# Teaching a nanobody to fit a helix-turn-helix protein

Target, a bacterial helix-turn-helix domain-containing protein: MLGEAVRARRLELDVSQEKLAEMVNVHRNYVGKIERGEQNLTIETLVRFAETFKCRPSDLLSEAGL

Starting nanobody, numbered straight along the chain: EVQLVESGGGLVRAGGSLRLSCAASLRSPSLSIPLWGWFRQDPGKEREFVAAISGKGSQSSYPDSVKGRFTISKDNARNAVYLQMNNLKPEDTAVYYCAVRLRGSTSPELYSYWGQGTQVTVSS

Every structure and every effect on binding described here is a reasonable guess computed by a prediction model, and none has been measured.

## 1. S54Y

Ser54 sits in the nanobody's CDR2, where it packs against the target's Asp14 and hydrogen-bonds to it. Would a large aromatic side chain do more there?

Prediction: the variant scores below the starting design, which stays the best design so far. The model gives no trustworthy placement for Tyr54, so its contacts can't be read. A likely reason is size, since Tyr is far bulkier than the Ser it replaces.

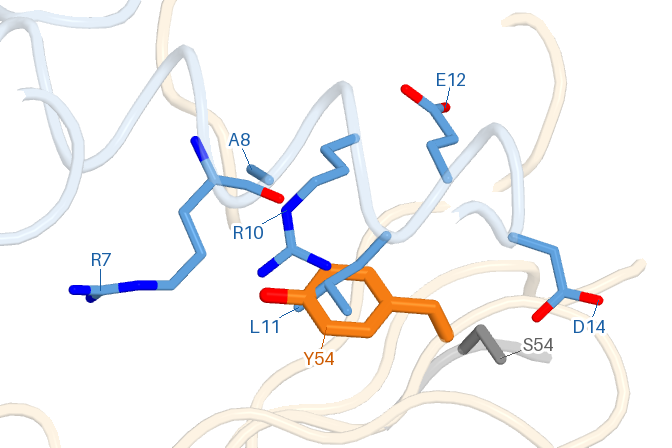
S54Y laid onto the earlier design's pose, with the old side chain in gray, the new one in orange and target residues including Leu11, Glu12 and Asp14 in blue. Each close-up shows one of several predicted models, with close polar atoms joined by dashes; the text follows the consensus of the predictions, so the two can differ.

## 2. P34I + Q59Y

Pro34, in CDR1, packs on the target's Glu12. Gln59, in CDR2, lies along Asp14, Val15 and Ser16 of the target, and its side chain hydrogen-bonds to the backbone of Ser16. Can Ile and Tyr improve on them?

Prediction: affinity falls, and the starting design remains the one to beat. Neither new side chain is placed with confidence. Tyr lacks the amide group of Gln, which may cost the bond to Ser16, but the pair was tried together and the blame can't be divided.

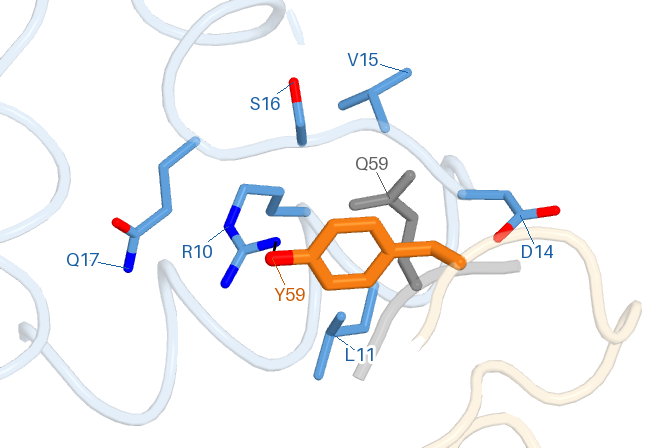
Q59Y beside the target's Asp14, Val15 and Ser16.

## 3. S58L + L110I

Ser58 in CDR2 hydrogen-bonds to the target's Asp14. Leu110 in CDR3 packs on Glu4, Ala5 and Glu63. What happens if the first turns greasy and the second merely changes shape?

Prediction: almost nothing. The variant scores about level with the best design so far, and it isn't carried forward. Leu58 gives up the hydrogen bond but still packs on Asp14, while Ile110 touches the same three target residues as before. Leu and Ile are alike in size and greasiness, which probably explains the unchanged contacts at 110.

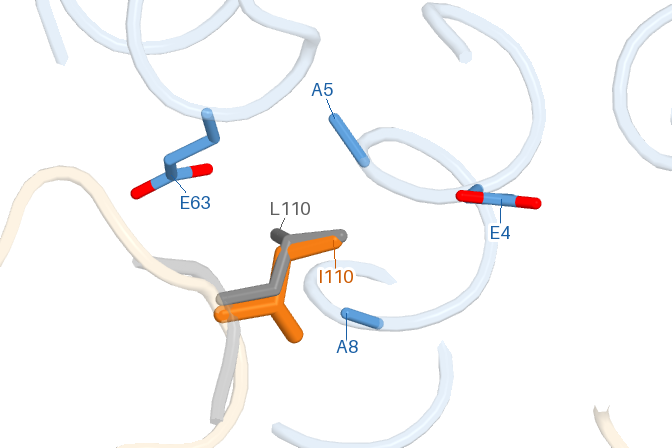
L110I beside the target's Glu4, Ala5, Ala8 and Glu63.

## 4. Q59S + P108A

Gln59 returns, this time shortened to Ser. With it, Pro108 in CDR3, which only grazes the target's Ser62 and Glu63, becomes Ala. Is a small polar residue enough at 59?

Prediction: a loss, so the starting design still leads. The model is unsure where either new residue goes. Ser is polar but much shorter than Gln and has no amide, so it may not replace Gln59's contacts with Asp14, Val15 and Ser16. The part played by P108A stays open.

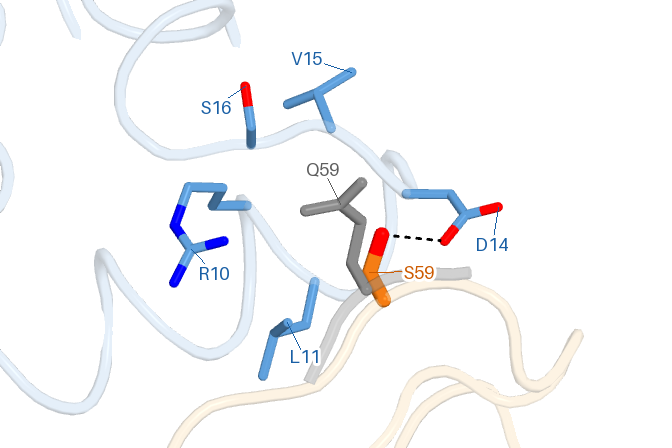
Q59S beside the target's Leu11, Asp14, Val15 and Ser16.

## 5. S54I + S61G

Two CDR2 serines change at once. Ser54 packs on and hydrogen-bonds to the target's Asp14, and Ser61 does the same with Arg7. Could a greasy residue at 54 and no side chain at all at 61 serve better?

Prediction: the variant scores below the best design so far and is dropped. Neither position gets a reliable placement. Gly61 has no hydroxyl to offer Arg7, which plausibly hurts, though Ile54 could be just as responsible.

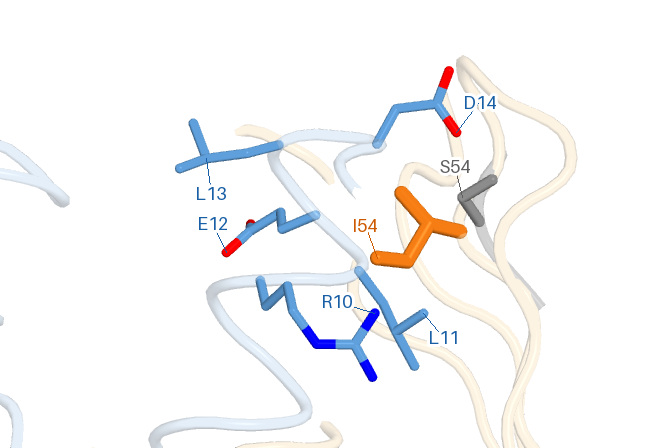
S54I laid onto the earlier design's pose, near the target's Leu11, Glu12 and Asp14.

## 6. L35T + K56R

Leu35 in CDR1 packs on the target's Ala8 and Leu11. Lys56 in CDR2 packs on Asp14. Does it help to make 35 polar and to exchange one positive side chain for another at 56?

Prediction: a gain, and this variant becomes the best design so far. The side chain of Thr35 hydrogen-bonds to the target's backbone at Ala8 and Glu12 and still packs on Leu11. Arg56 keeps its packing on Asp14 and adds a salt bridge. Elsewhere, the binder's Ser61 now hydrogen-bonds to the target's Arg10. Thr can form hydrogen bonds that Leu's side chain can't, a likely help, but the two mutations share the credit.

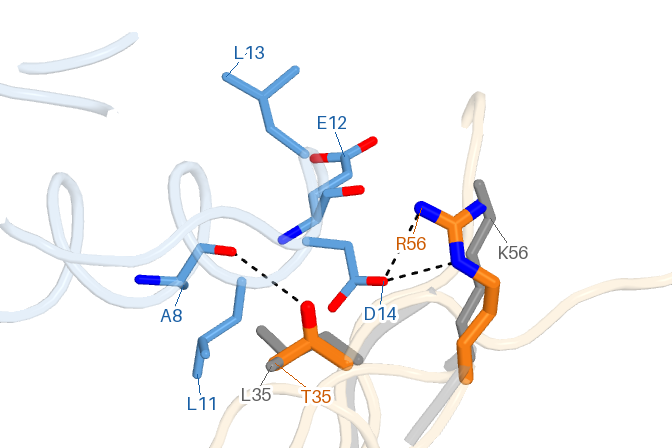
L35T and K56R beside the target's Ala8, Leu11, Glu12 and Asp14.

## 7. S61R + P108G

In the new best design, Ser61 packs on the target's Arg7 and hydrogen-bonds to Arg10. Pro108 still only brushes Ser62 and Glu63. What if 61 becomes long and charged, and 108 loses its side chain?

Prediction: affinity drops a long way, and the variant is set aside. Neither new residue has a dependable position. Arg61 would bring positive charge towards two positive target residues, so repulsion is a reasonable suspect, with the caveat that P108G came along too.

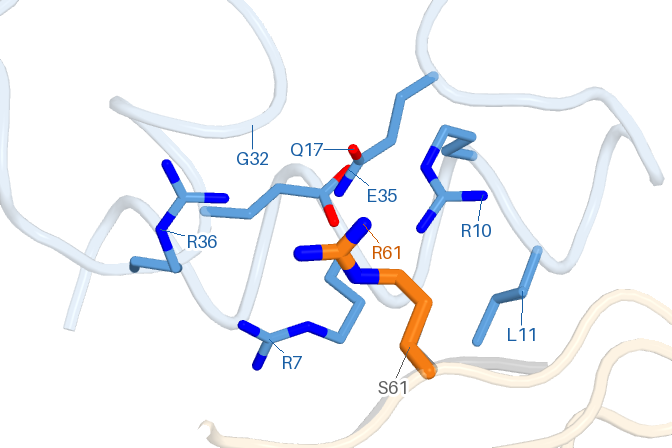
S61R laid onto the earlier design's pose, near the target's Arg7, Arg10 and Glu35.

## 8. S54G + P108A

Ser54 now packs on the target's Leu11 and Asp14 and hydrogen-bonds to Asp14. Here it is cut back to Gly, while Pro108, at the edge near Ser62 and Glu63, becomes Ala again. Can removing contacts be worthwhile?

Prediction: yes, the variant scores above its parent and replaces it. Gly54 just grazes Leu11, and Ala108 touches what Pro108 did. The additions lie elsewhere on the binder: Thr35 also packs on Ala8, the backbone of Gln59 hydrogen-bonds to Asp14, and Arg103 forms a salt bridge with Glu12. Less bulk at 54 may let the neighboring parts settle better, but the mutations aren't separated.

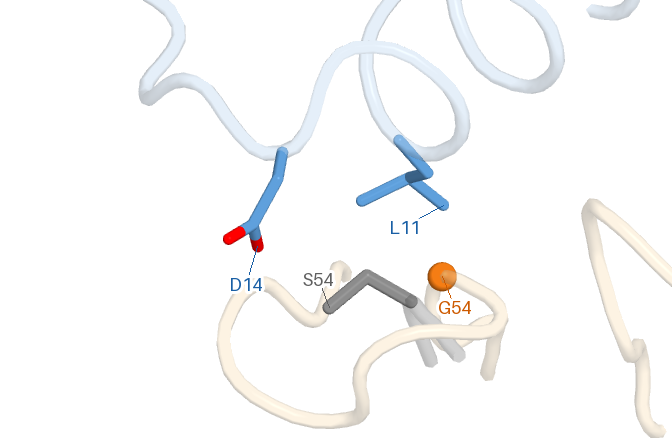
S54G beside the target's Leu11 and Asp14.

## 9. L110V

Leu110 now packs on the target's Glu4, Ala5, Ala8 and Glu63. Is a slightly smaller greasy residue any better?

Prediction: a gain again, this time from one mutation alone, and L110V is carried forward. Val110 keeps Glu4, Ala5 and Glu63 but no longer packs on Ala8. The contacts therefore don't explain the improvement. Val does remain greasy, as this spot has been throughout.

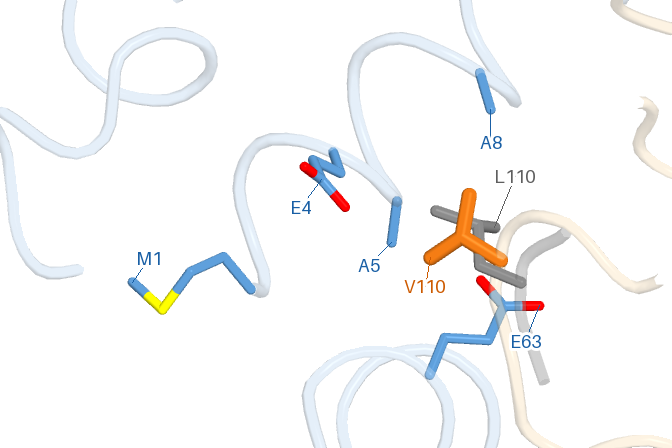
L110V beside the target's Glu4, Ala5, Ala8 and Glu63.

## 10. T35L + R103Y

Thr35 hydrogen-bonds to the target's backbone at Ala8 and packs on Ala8 and Leu11. Arg103 in CDR3 holds Glu12 through a salt bridge. Can a greasy Leu and an aromatic Tyr take over?

Prediction: a large loss, leaving the best design unchanged. Leu35 keeps the packing but not the hydrogen bond, and Tyr103 hardly meets Glu12. The binder's Ser61 also loses its bond to Arg10. An uncharged Tyr can't replace Arg's salt bridge, which probably matters, as may the change at 35.

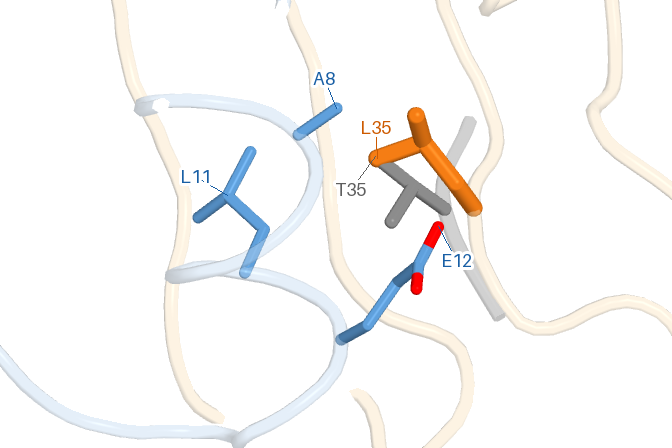
T35L beside the target's Ala8, Leu11 and Glu12.

## 11. P34K + T35I

Pro34 packs on the target's Glu12, and its neighbor Thr35 bonds to Ala8's backbone. Would a positive charge at 34 pay off alongside a greasy 35?

Prediction: far below the best design so far, which stands. Lys34 does form a salt bridge with Glu12, but the binder's Arg103 loses its own. Ile35 packs on Leu11 and Glu12 without the hydrogen bond, and Gln59 lets go of Ser16's backbone. The charge pairing at Glu12 may simply have been traded, not increased.

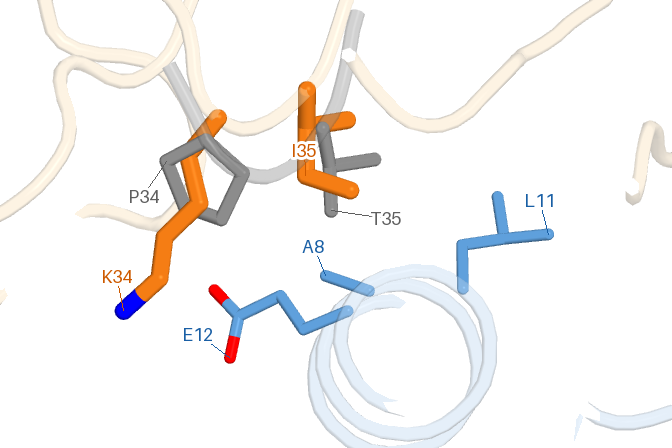
P34K and T35I beside the target's Ala8, Leu11 and Glu12.

## 12. S58T + S61G

Ser58 hydrogen-bonds to the target's Asp14. Ser61 packs on Arg7 and bonds to Arg10. Does an extra methyl at 58 make up for an empty 61?

Prediction: it doesn't, and predicted affinity falls. Thr58 keeps the bond to Asp14, whereas Gly61 has no steady contact with the target. The missing hydroxyl at 61 is the likelier cause, though S58T isn't cleared.

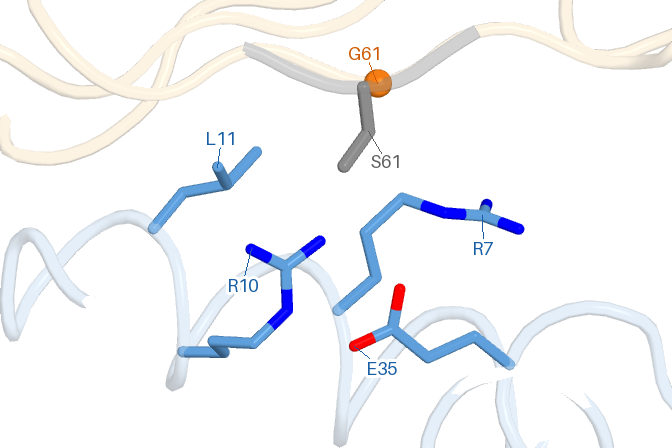
S61G beside the target's Arg7, Arg10 and Leu11.

## 13. P34I + R56L

Pro34 packs on the target's Glu12, and Arg56 both packs on Asp14 and forms a salt bridge with it. How much does the charge at 56 matter?

Prediction: the variant falls far short of the best design and is discarded. Ile34 still packs on Glu12 and Leu56 on Asp14, but the salt bridge is gone. Losing a positive charge beside a negative residue is a sensible explanation, with P34I as a possible accomplice.

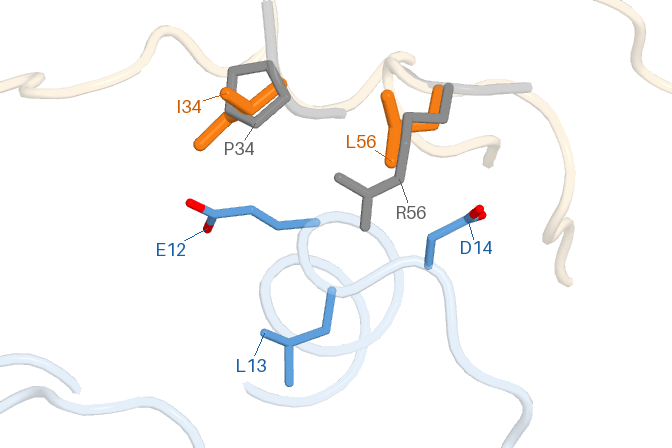
P34I and R56L beside the target's Glu12, Leu13 and Asp14.

## 14. T35L + S60T

Leu is tried at 35 once more, in place of the Thr that bonds to Ala8's backbone. Its partner is Ser60 in CDR2, which only skims the target's Leu11. Does Leu fare better in this company?

Prediction: another large loss, with nothing carried forward. Leu35 packs on Ala8 and Leu11 without the hydrogen bond, and Thr60 skims Leu11 just as Ser60 did. Arg103 also loses its salt bridge with Glu12. The lost polar group at 35 is the natural suspect.

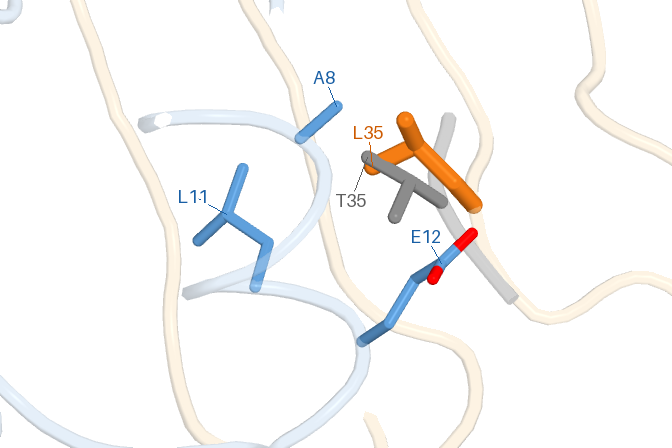
T35L beside the target's Ala8, Leu11 and Glu12.

## 15. R101N

Arg101 in CDR3 forms salt bridges with the target's Glu12 and Glu63, and packs on Arg9 despite the like charge. Could a neutral polar residue be more comfortable?

Prediction: no, this single mutation scores below the best design so far. Asn101 merely brushes Ala8, and the binder's Arg103 now sits near Arg9 instead. Asn has no charge to pair with the two glutamates, which probably explains the loss.

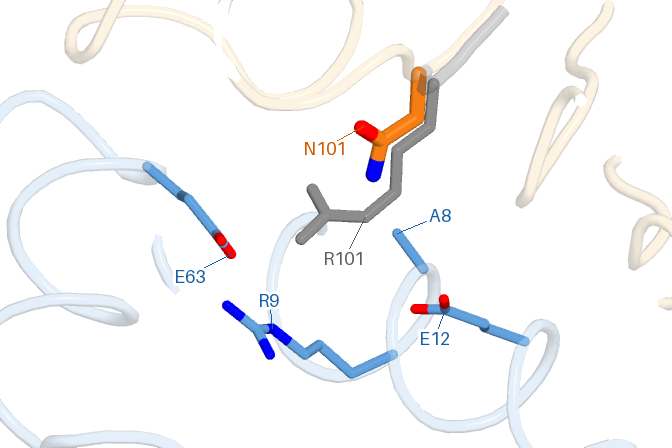
R101N beside the target's Ala8, Arg9, Glu12 and Glu63.

## 16. T35N + R101L

Thr35 bonds to Ala8's backbone and packs on Ala8 and Leu11, while Arg101 pairs with Glu12 and Glu63. Can a different polar residue at 35 offset a greasy one at 101?

Prediction: the variant loses ground, and the best design is kept. Asn35 holds on to Ala8's backbone and adds a hydrogen bond to Glu12, but Leu101 only brushes Ala8. Val110 also stops packing on Glu4 and Ala5. As with Asn, Leu's lack of charge at 101 is a plausible cause.

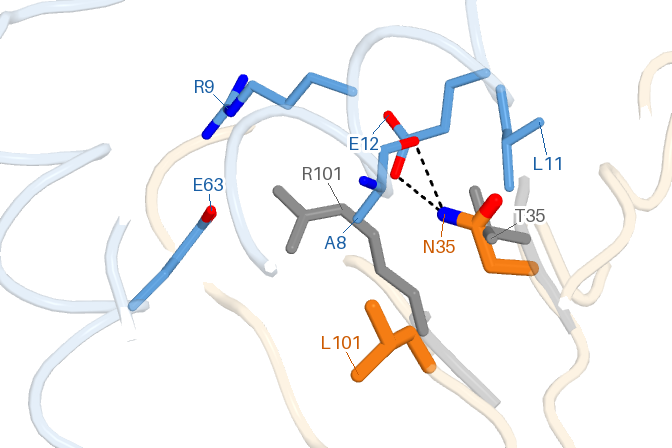
T35N and R101L beside the target's Ala8, Arg9, Glu12 and Glu63.

## What this target wants from a binder

The best design overall is the one reached with L110V, which carries L35T + S54G + K56R + P108A + L110V. It is predicted to be far better than the start, with moderate confidence in its interface.

Final design: EVQLVESGGGLVRAGGSLRLSCAASLRSPSLSIPTWGWFRQDPGKEREFVAAIGGRGSQSSYPDSVKGRFTISKDNARNAVYLQMNNLKPEDTAVYYCAVRLRGSTSAEVYSYWGQGTQVTVSS

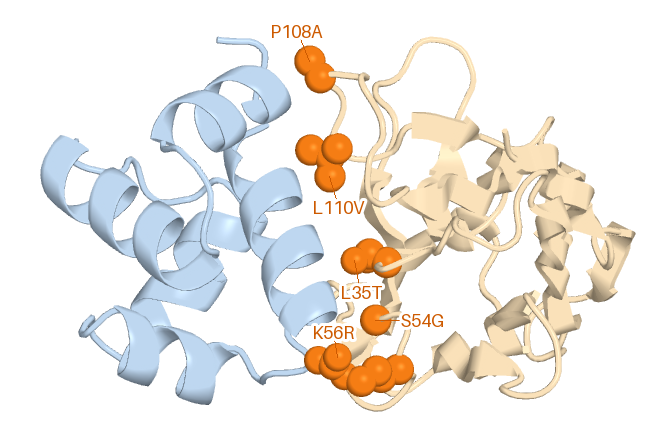
The whole final complex, with the target in pale blue, the binder in pale orange and the side chains that differ from the start as orange spheres.

The predictions favor positive charge facing the target's acidic residues: Arg56 at Asp14, Arg101 at Glu12 and Glu63, and Arg103 at Glu12. Only the loss at 101 was seen in isolation. More charge isn't always better, as P34K shows, and Arg at 61, near Arg7 and Arg10, is best avoided.

Small or medium polar side chains suit other places. Thr35 outdoes Leu, Ile and Asn in every pairing tried, Ser61 outdoes Gly and Arg, and Gln59 outdoes Tyr and Ser. Each of these was changed only alongside something else, so the lessons are likely, not proven.

Position 54 favors little bulk: Tyr loses alone, Ile loses in a pair, and Gly gains in a pair. Position 110 wants a compact greasy residue, with Val the clearest choice. Pro34 is worth keeping, since both replacements came with losses. Positions 58, 60 and 108 remain unsettled.